Interviewer: The target is an adhesin from Neisseria.

Target sequence: MMKKFLYMFLLFIPLSAYSGTYRVNKTGLLLQTKHLKNGNIQFDIYNSRNSGKNSLVQGVAKLKSGDLEINTDEETGLGYDVDEYIHDKNQCFISIRLDVEKGKKGSLKTSCPKQNELRHLNLPILKIK

Starting minibinder: MTIEETIEEIRELNRELEAVENGPDAGSPEGIARASAIKADIMYLRKVLVELYNAQHLARQAQ

Structure prediction before any mutation:
């Protein structure tokens, strides 16, 4: 009884521990990420009003290797360690920084002159799921 | 250990990790174990660096 029940629970538990959805603070934007096997992330930035239907930009952001990055938590003023991922294509620069411990927070920096909502952001992000 | 010393140690360990992962033993059990040990040391020192940054921040606030 107990072994069969435990196996049934394991079959229903998703193994996608490397994806996340983040709210971009002070905006209506969401950032969805998925870690790739090569260490980079696939990302999608979209408007929360139209769940997944209105991608402003999507693509792959490459892990910036070898550099040390410390972000500041706006609520506590304390530093936290991040990995930084860079997407720089089609005149749209995007830097995604994710907390290395649990991936619960980070920041989004954008410079995308052809995308009004992403023209110039430098904002915290918080994982919602 | 100072912030600067911690940064330099992490940089040295990153260079060592690259040499192991690109070296002749990269796929061997010994090379995999060595790379894993170096990664653990780097992760520990990154935590130390954050702690040193926060201690410096708090000290500056007390001034």
């Amino acid at each position: 009884m107990m072994k069969k029940f435990l196996y049934m629970f394991l079959l229903f538990i998703p193994l996608s521990a490397y994806s996340g959805t983040y709210r971009v603070n002070k905006t209506g934007l969401l950032l969805q990420t998925k870690h790739l096997k090569n260490g980079n992330i696939q990302f999608d930035i979209y408007n929360s009003r139209n769940s997944g239907k209105n991608s402003l930009v999507q693509g792959v952001a490459k892990l910036k290797s070898g550099d040390l990055e410390i972000n500041t938590d706006e609520e506590t003023g304390l530093g936290y360690d991040v990995d930084e991922y860079i997407h720089d294509k089609n005149q749209c620069f995007i830097s995604i920084r994710l907390d290395v411990e649990k991936g619960k927070k980070g920041s989004l920096k954008t410079s995308c002159p052809k995308q009004n909502e992403l023209r110039h952001l430098n904002l915290p992000i918080l994982k919602i799921k | 250990m100072t912030i600067e010393e911690t940064i330099e140690e992490i940089r040295e360990l990153n260079r060592e990790l690259e040499a192991v992962e690109n070296g002749p033993d990269a796929g061997s059990p010994e090379g995999i174990a060595r790379a894993s040990a170096i990664k653990a040391d780097i992760m520990y020192l990154r935590k130390v660096l954050v702690e040193l940054y926060n201690a410096q921040h708090l000290a500056r606030q007390a001034q």

Designer: All structures and substitution effects here are inferred from computed predictions, not measured.

Interviewer: What does N14Y do in the binder's first helix?

Designer: N14 only grazes target G66. With tyrosine the modelled interface improves, and this design becomes the running best. Y14 rests against G66, probably because a broad ring can cover the backbone that glycine leaves exposed.

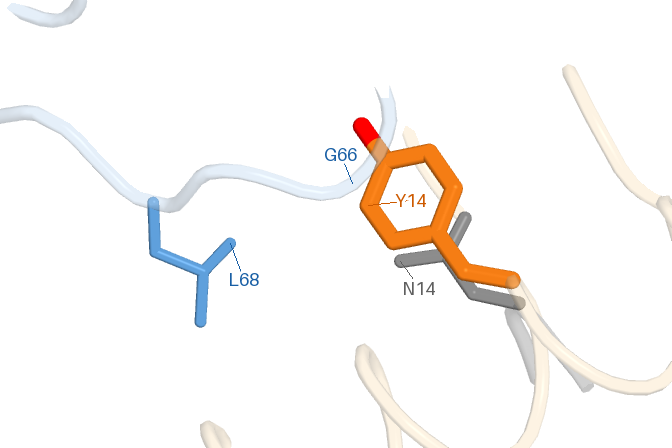
N14Y near target G66 and L68, with the old side chain gray, the new one orange and target residues blue. Only one of the repeated predictions is pictured each time, with dashes for its possible hydrogen bonds; a bond that most other predictions lack is treated as absent in the text.

Interviewer: And Q61R, in the second helix?

Designer: Q61 has no lasting contact with the target. The substitution is predicted to be neutral and is not kept. Arginine just brushes target T76, apparently too lightly to matter.

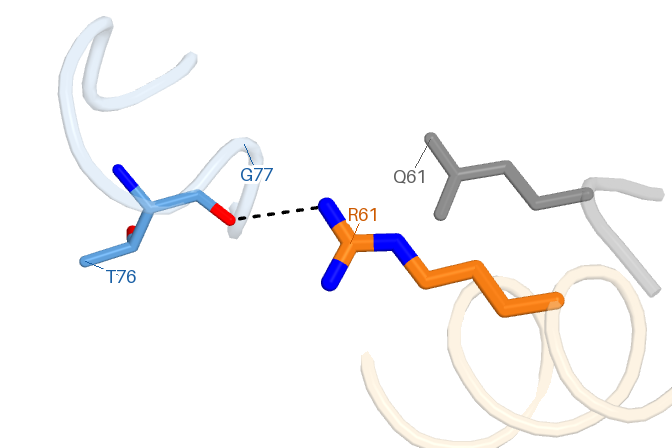
Q61R with target T76 and G77.

Interviewer: What about L58V, a turn back along that helix?

Designer: L58 lies against target L78. The design scores about level with the running best, so leucine stays. The shorter valine scarcely reaches L78, suggesting that close packing here is dispensable.

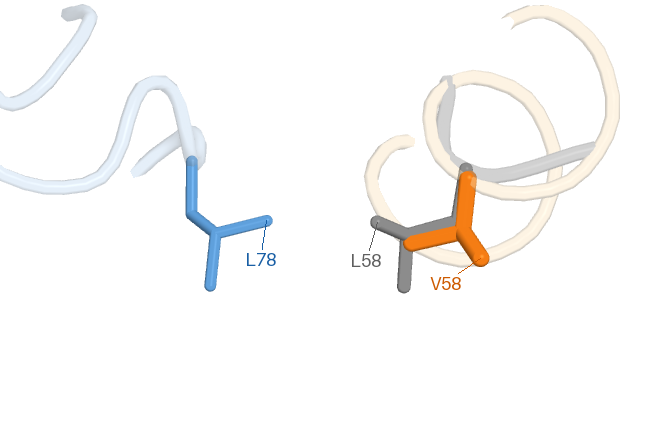
L58V beside target L78, with the old binder overlaid on the new pose.

Interviewer: How does V50H fare?

Designer: V50, on the second helix, nestles against target I70, Y80 and D81. Histidine is strongly disfavored by the calculation, and no reliable bound arrangement emerges. A larger, more polar ring probably fits poorly in this partly hydrophobic spot.

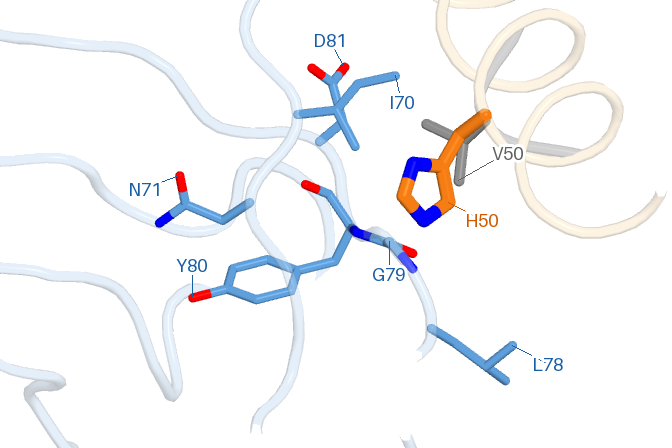
V50H overlaid on the earlier pose, among target residues including I70, Y80 and D81.

Interviewer: And N54L, one turn further on?

Designer: N54 contacts target L78 and hydrogen-bonds to the backbone of target G79. The modelled interface deteriorates sharply, leaving the binder's placement uncertain. Leucine is similar in size but cannot make that side-chain hydrogen bond, which may explain the loss.

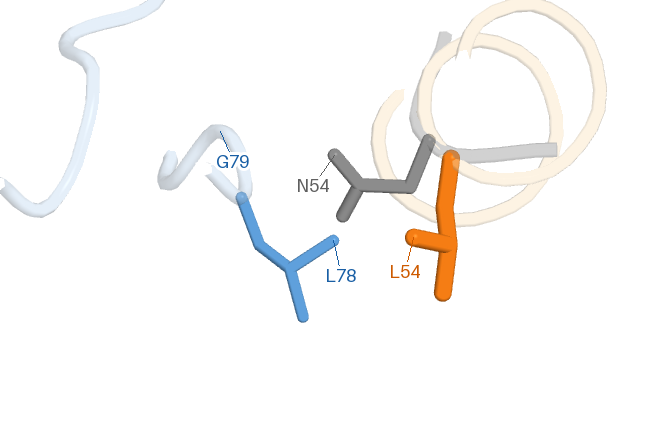
N54L overlaid on the earlier pose, with target L78 and G79.

Interviewer: What happens with R46Y?

Designer: R46, also on the second helix, lies against target D81, forms salt bridges with target D81 and D83, and hydrogen-bonds to the target's V82 backbone. This design scores far below the running best and has no dependable docking. Tyrosine lacks the positive charge that presumably suits those aspartates.

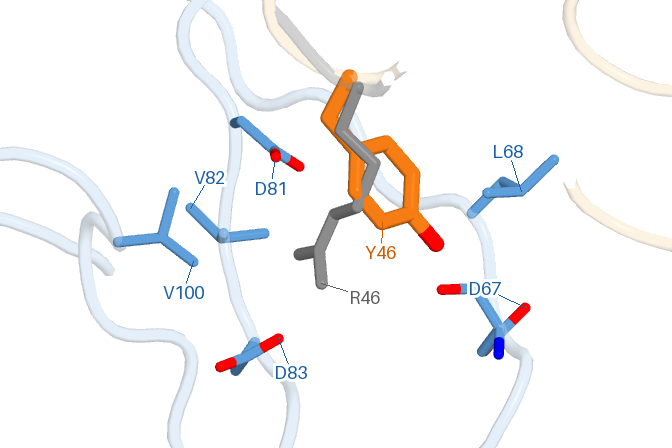
R46Y overlaid on the earlier pose, near target residues including D81, V82 and D83.

Interviewer: What about H57L, toward the end of that helix?

Designer: H57 hydrogen-bonds to the backbone of target G77. Leucine is predicted to improve binding and joins N14Y in the running best. It gives up the bond and only skims target G77 and G79, so the contacts do not explain the gain.

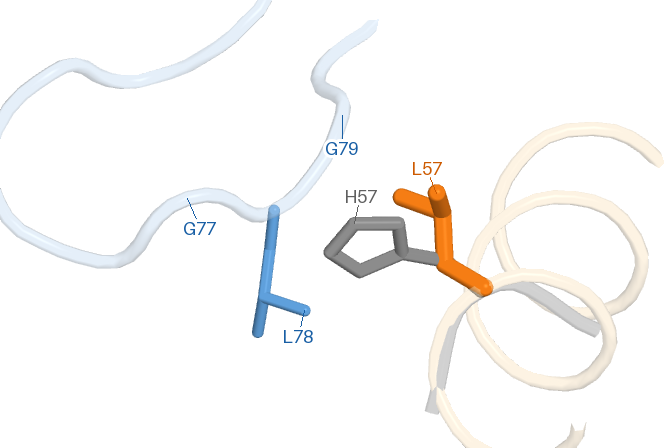
H57L with target G77, L78 and G79.

Interviewer: How does Q61R do on this background?

Designer: Q61 still has no steady partner. The calculation shows no real preference, so glutamine stays. Arginine again grazes target T76, and binder N54 now lies against target G79, without evident benefit.

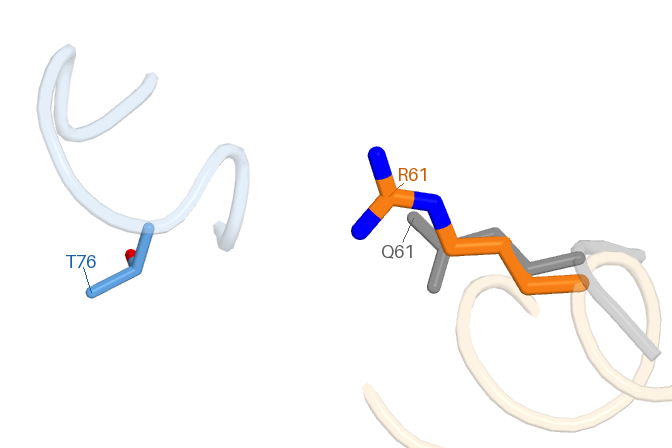
Q61R near target T76, with the old binder overlaid on the new pose.

Interviewer: And D41E, earlier in the second helix?

Designer: D41 makes no persistent target contact. The modelled interface is essentially unchanged, and the substitution is dropped. Glutamate keeps the charge and likewise finds no partner.

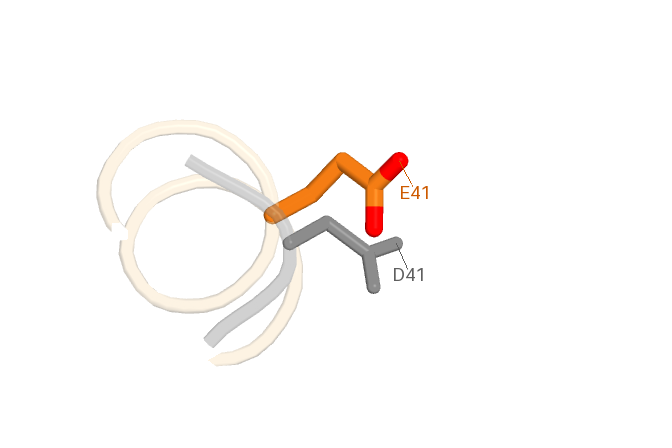
D41E, with no target residue close enough to draw.

Interviewer: What about E18D, in the first helix?

Designer: E18 does not steadily engage the target either. Shortening it is predicted to be neutral, and the running best stands. Aspartate also stays out of contact, which probably explains the indifference.

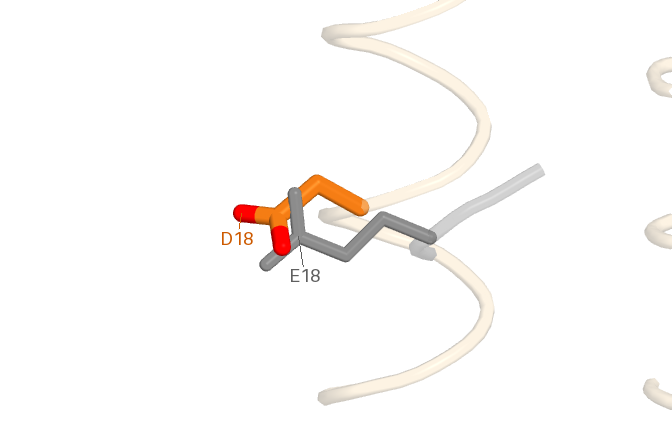
E18D, with no target residue within drawing range.

Interviewer: What does R46Q do?

Designer: R46 holds the target's D81, D83 and V82 backbone. Glutamine is predicted to impair binding severely, and the binder cannot be placed with confidence. Glutamine can donate hydrogen bonds but is shorter and uncharged, so polarity alone seems insufficient.

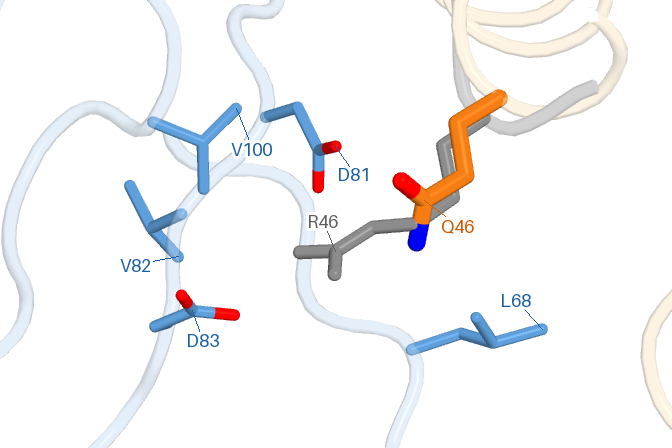
R46Q overlaid on the earlier pose, with target L68, D81, V82, D83 and V100.

Interviewer: And L49G, in the second helix?

Designer: L49 lightly touches target L68 and I70. The design scores above the running best and replaces it, carrying N14Y+L49G+H57L. Glycine just brushes L68, and the new contacts appear on the first helix: binder R11 meets target D67 and forms a salt bridge with it, while binder Y14 reaches target S65. Removing bulk may let that helix settle against the target loop, although glycine usually costs helix stability.

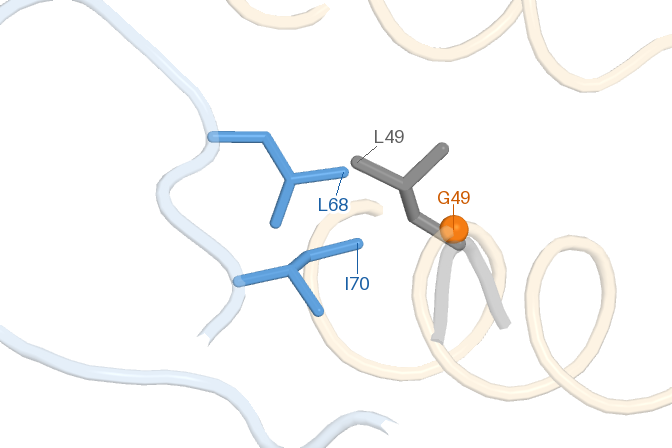
L49G with target L68 and I70.

Interviewer: How about R46L?

Designer: R46 now touches target L68 as well as D81, V82 and D83. The calculation heavily disfavors leucine and yields no trustworthy pose. A hydrophobic side chain apparently cannot stand in for arginine's salt bridges and backbone bond.

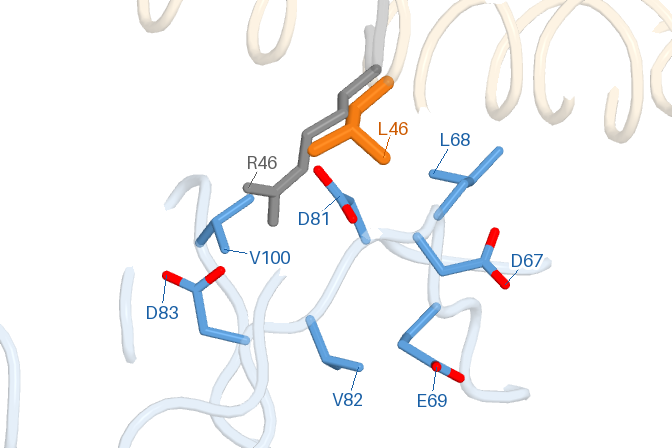
R46L overlaid on the earlier pose, near target residues including L68, D81 and D83.

Interviewer: What happens with Y14N, restoring the starting residue?

Designer: Y14 spans target S65, G66 and D67. The modelled interface deteriorates, so tyrosine stays. Asparagine touches G66 and hydrogen-bonds to its backbone and to D67. However, binder R11 loses its packing and salt bridge with D67, and binder I10 shifts from target L68 to D67. The new hydrogen bonds seem not to repay those losses.

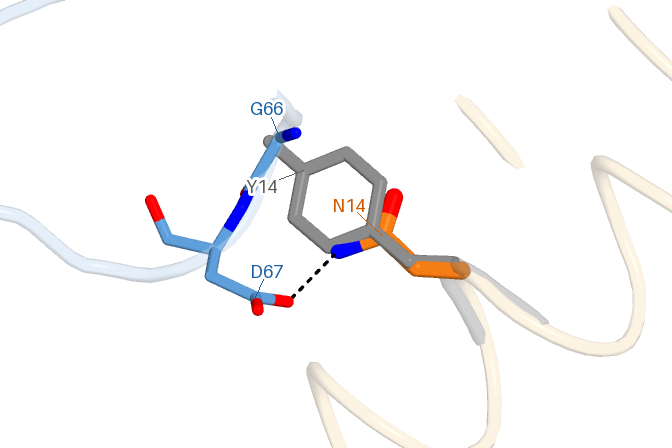
Y14N near target G66 and D67, with the old binder overlaid on the new pose.

Interviewer: And I10Y, a turn earlier?

Designer: I10 sits against target L68. The substitution is predicted to be highly deleterious. Tyrosine contacts target G66, D67 and L68 and hydrogen-bonds to the D67 backbone, but binder R11 and Y14 both stop packing against D67. The bulky ring may gain its contacts by displacing its neighbours.

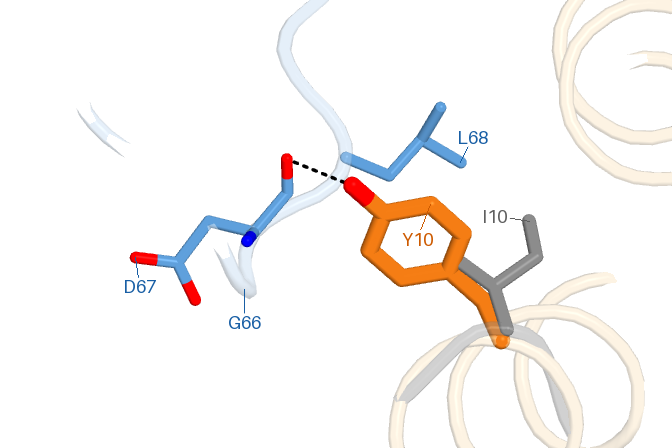
I10Y near target G66, D67 and L68, with the old binder overlaid on the new pose.

Interviewer: What about I32Q, early in the second helix?

Designer: I32 has no stable contact with the target. The design scores about the same as the running best and is set aside. Glutamine makes none either, consistent with a position outside the interface.

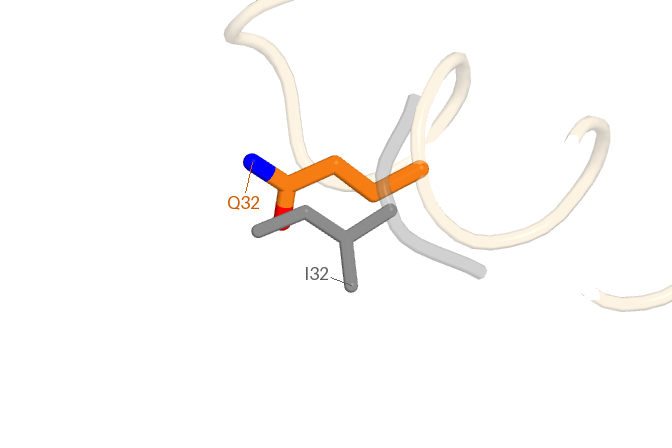
I32Q, with no target residue near enough to show.

Interviewer: How does Y14S fare?

Designer: Y14 covers the target loop from S65 to D67. Serine is predicted to impair binding and is not kept. It touches only target G66, and binder R11 no longer packs against target D67. Like asparagine, it is probably too small to cover the loop.

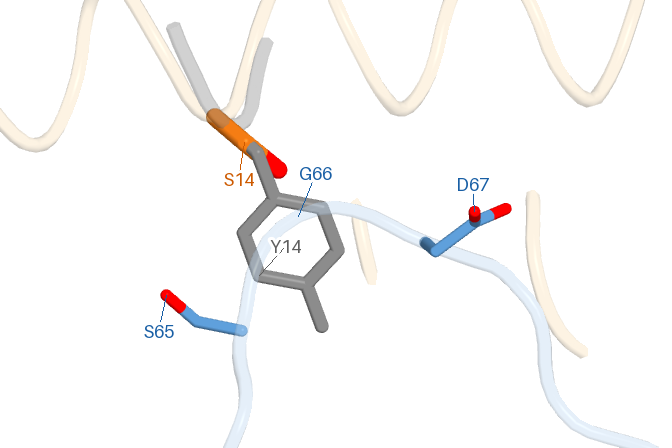
Y14S with target S65, G66 and D67.

Interviewer: Which design is best overall?

Designer: N14Y+L49G+H57L, which scores far above the start and has a confidently predicted interface.

Final sequence: MTIEETIEEIRELYRELEAVENGPDAGSPEGIARASAIKADIMYLRKVGVELYNAQLLARQAQ

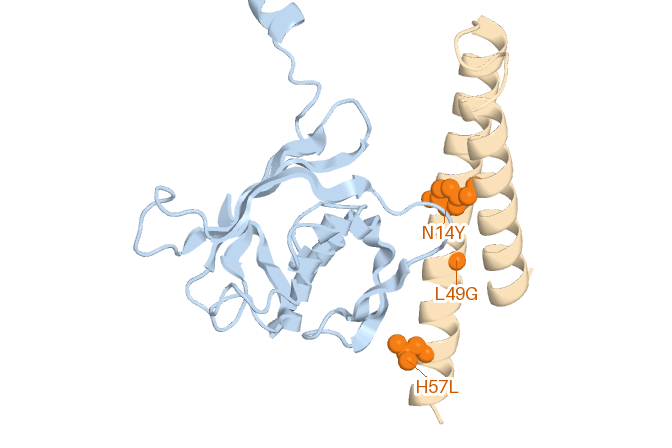
The final complex, with the target pale blue, the binder pale orange and side chains that differ from the start as orange spheres.

Interviewer: What does this target want from a binder?

Designer: Along the target's strands, the predictions favor three anchors on the binder's second helix: arginine at 46 for target D81, D83 and the V82 backbone, compact hydrophobic valine at 50 against target I70 and Y80, and asparagine at 54 for the target's G79 backbone. Leucine is favored over histidine at 57, and in the final design it joins binder L58 against target L78.

At the target's S65 to L68 loop, they favor a broad tyrosine at binder position 14 and isoleucine over tyrosine at 10. Glycine at 49 is also favored, perhaps because it lets binder R11 pair with target D67. Binder I7 and Y53 contact the target too, but their preferences are untested.

The predictions argue against uncharged replacements at 46, a larger polar residue at 50, losing the hydrogen bond at 54, crowding at 10 and shrinking 14. The substitutions tried at binder positions 18, 32, 41, 58 and 61 make little computed difference.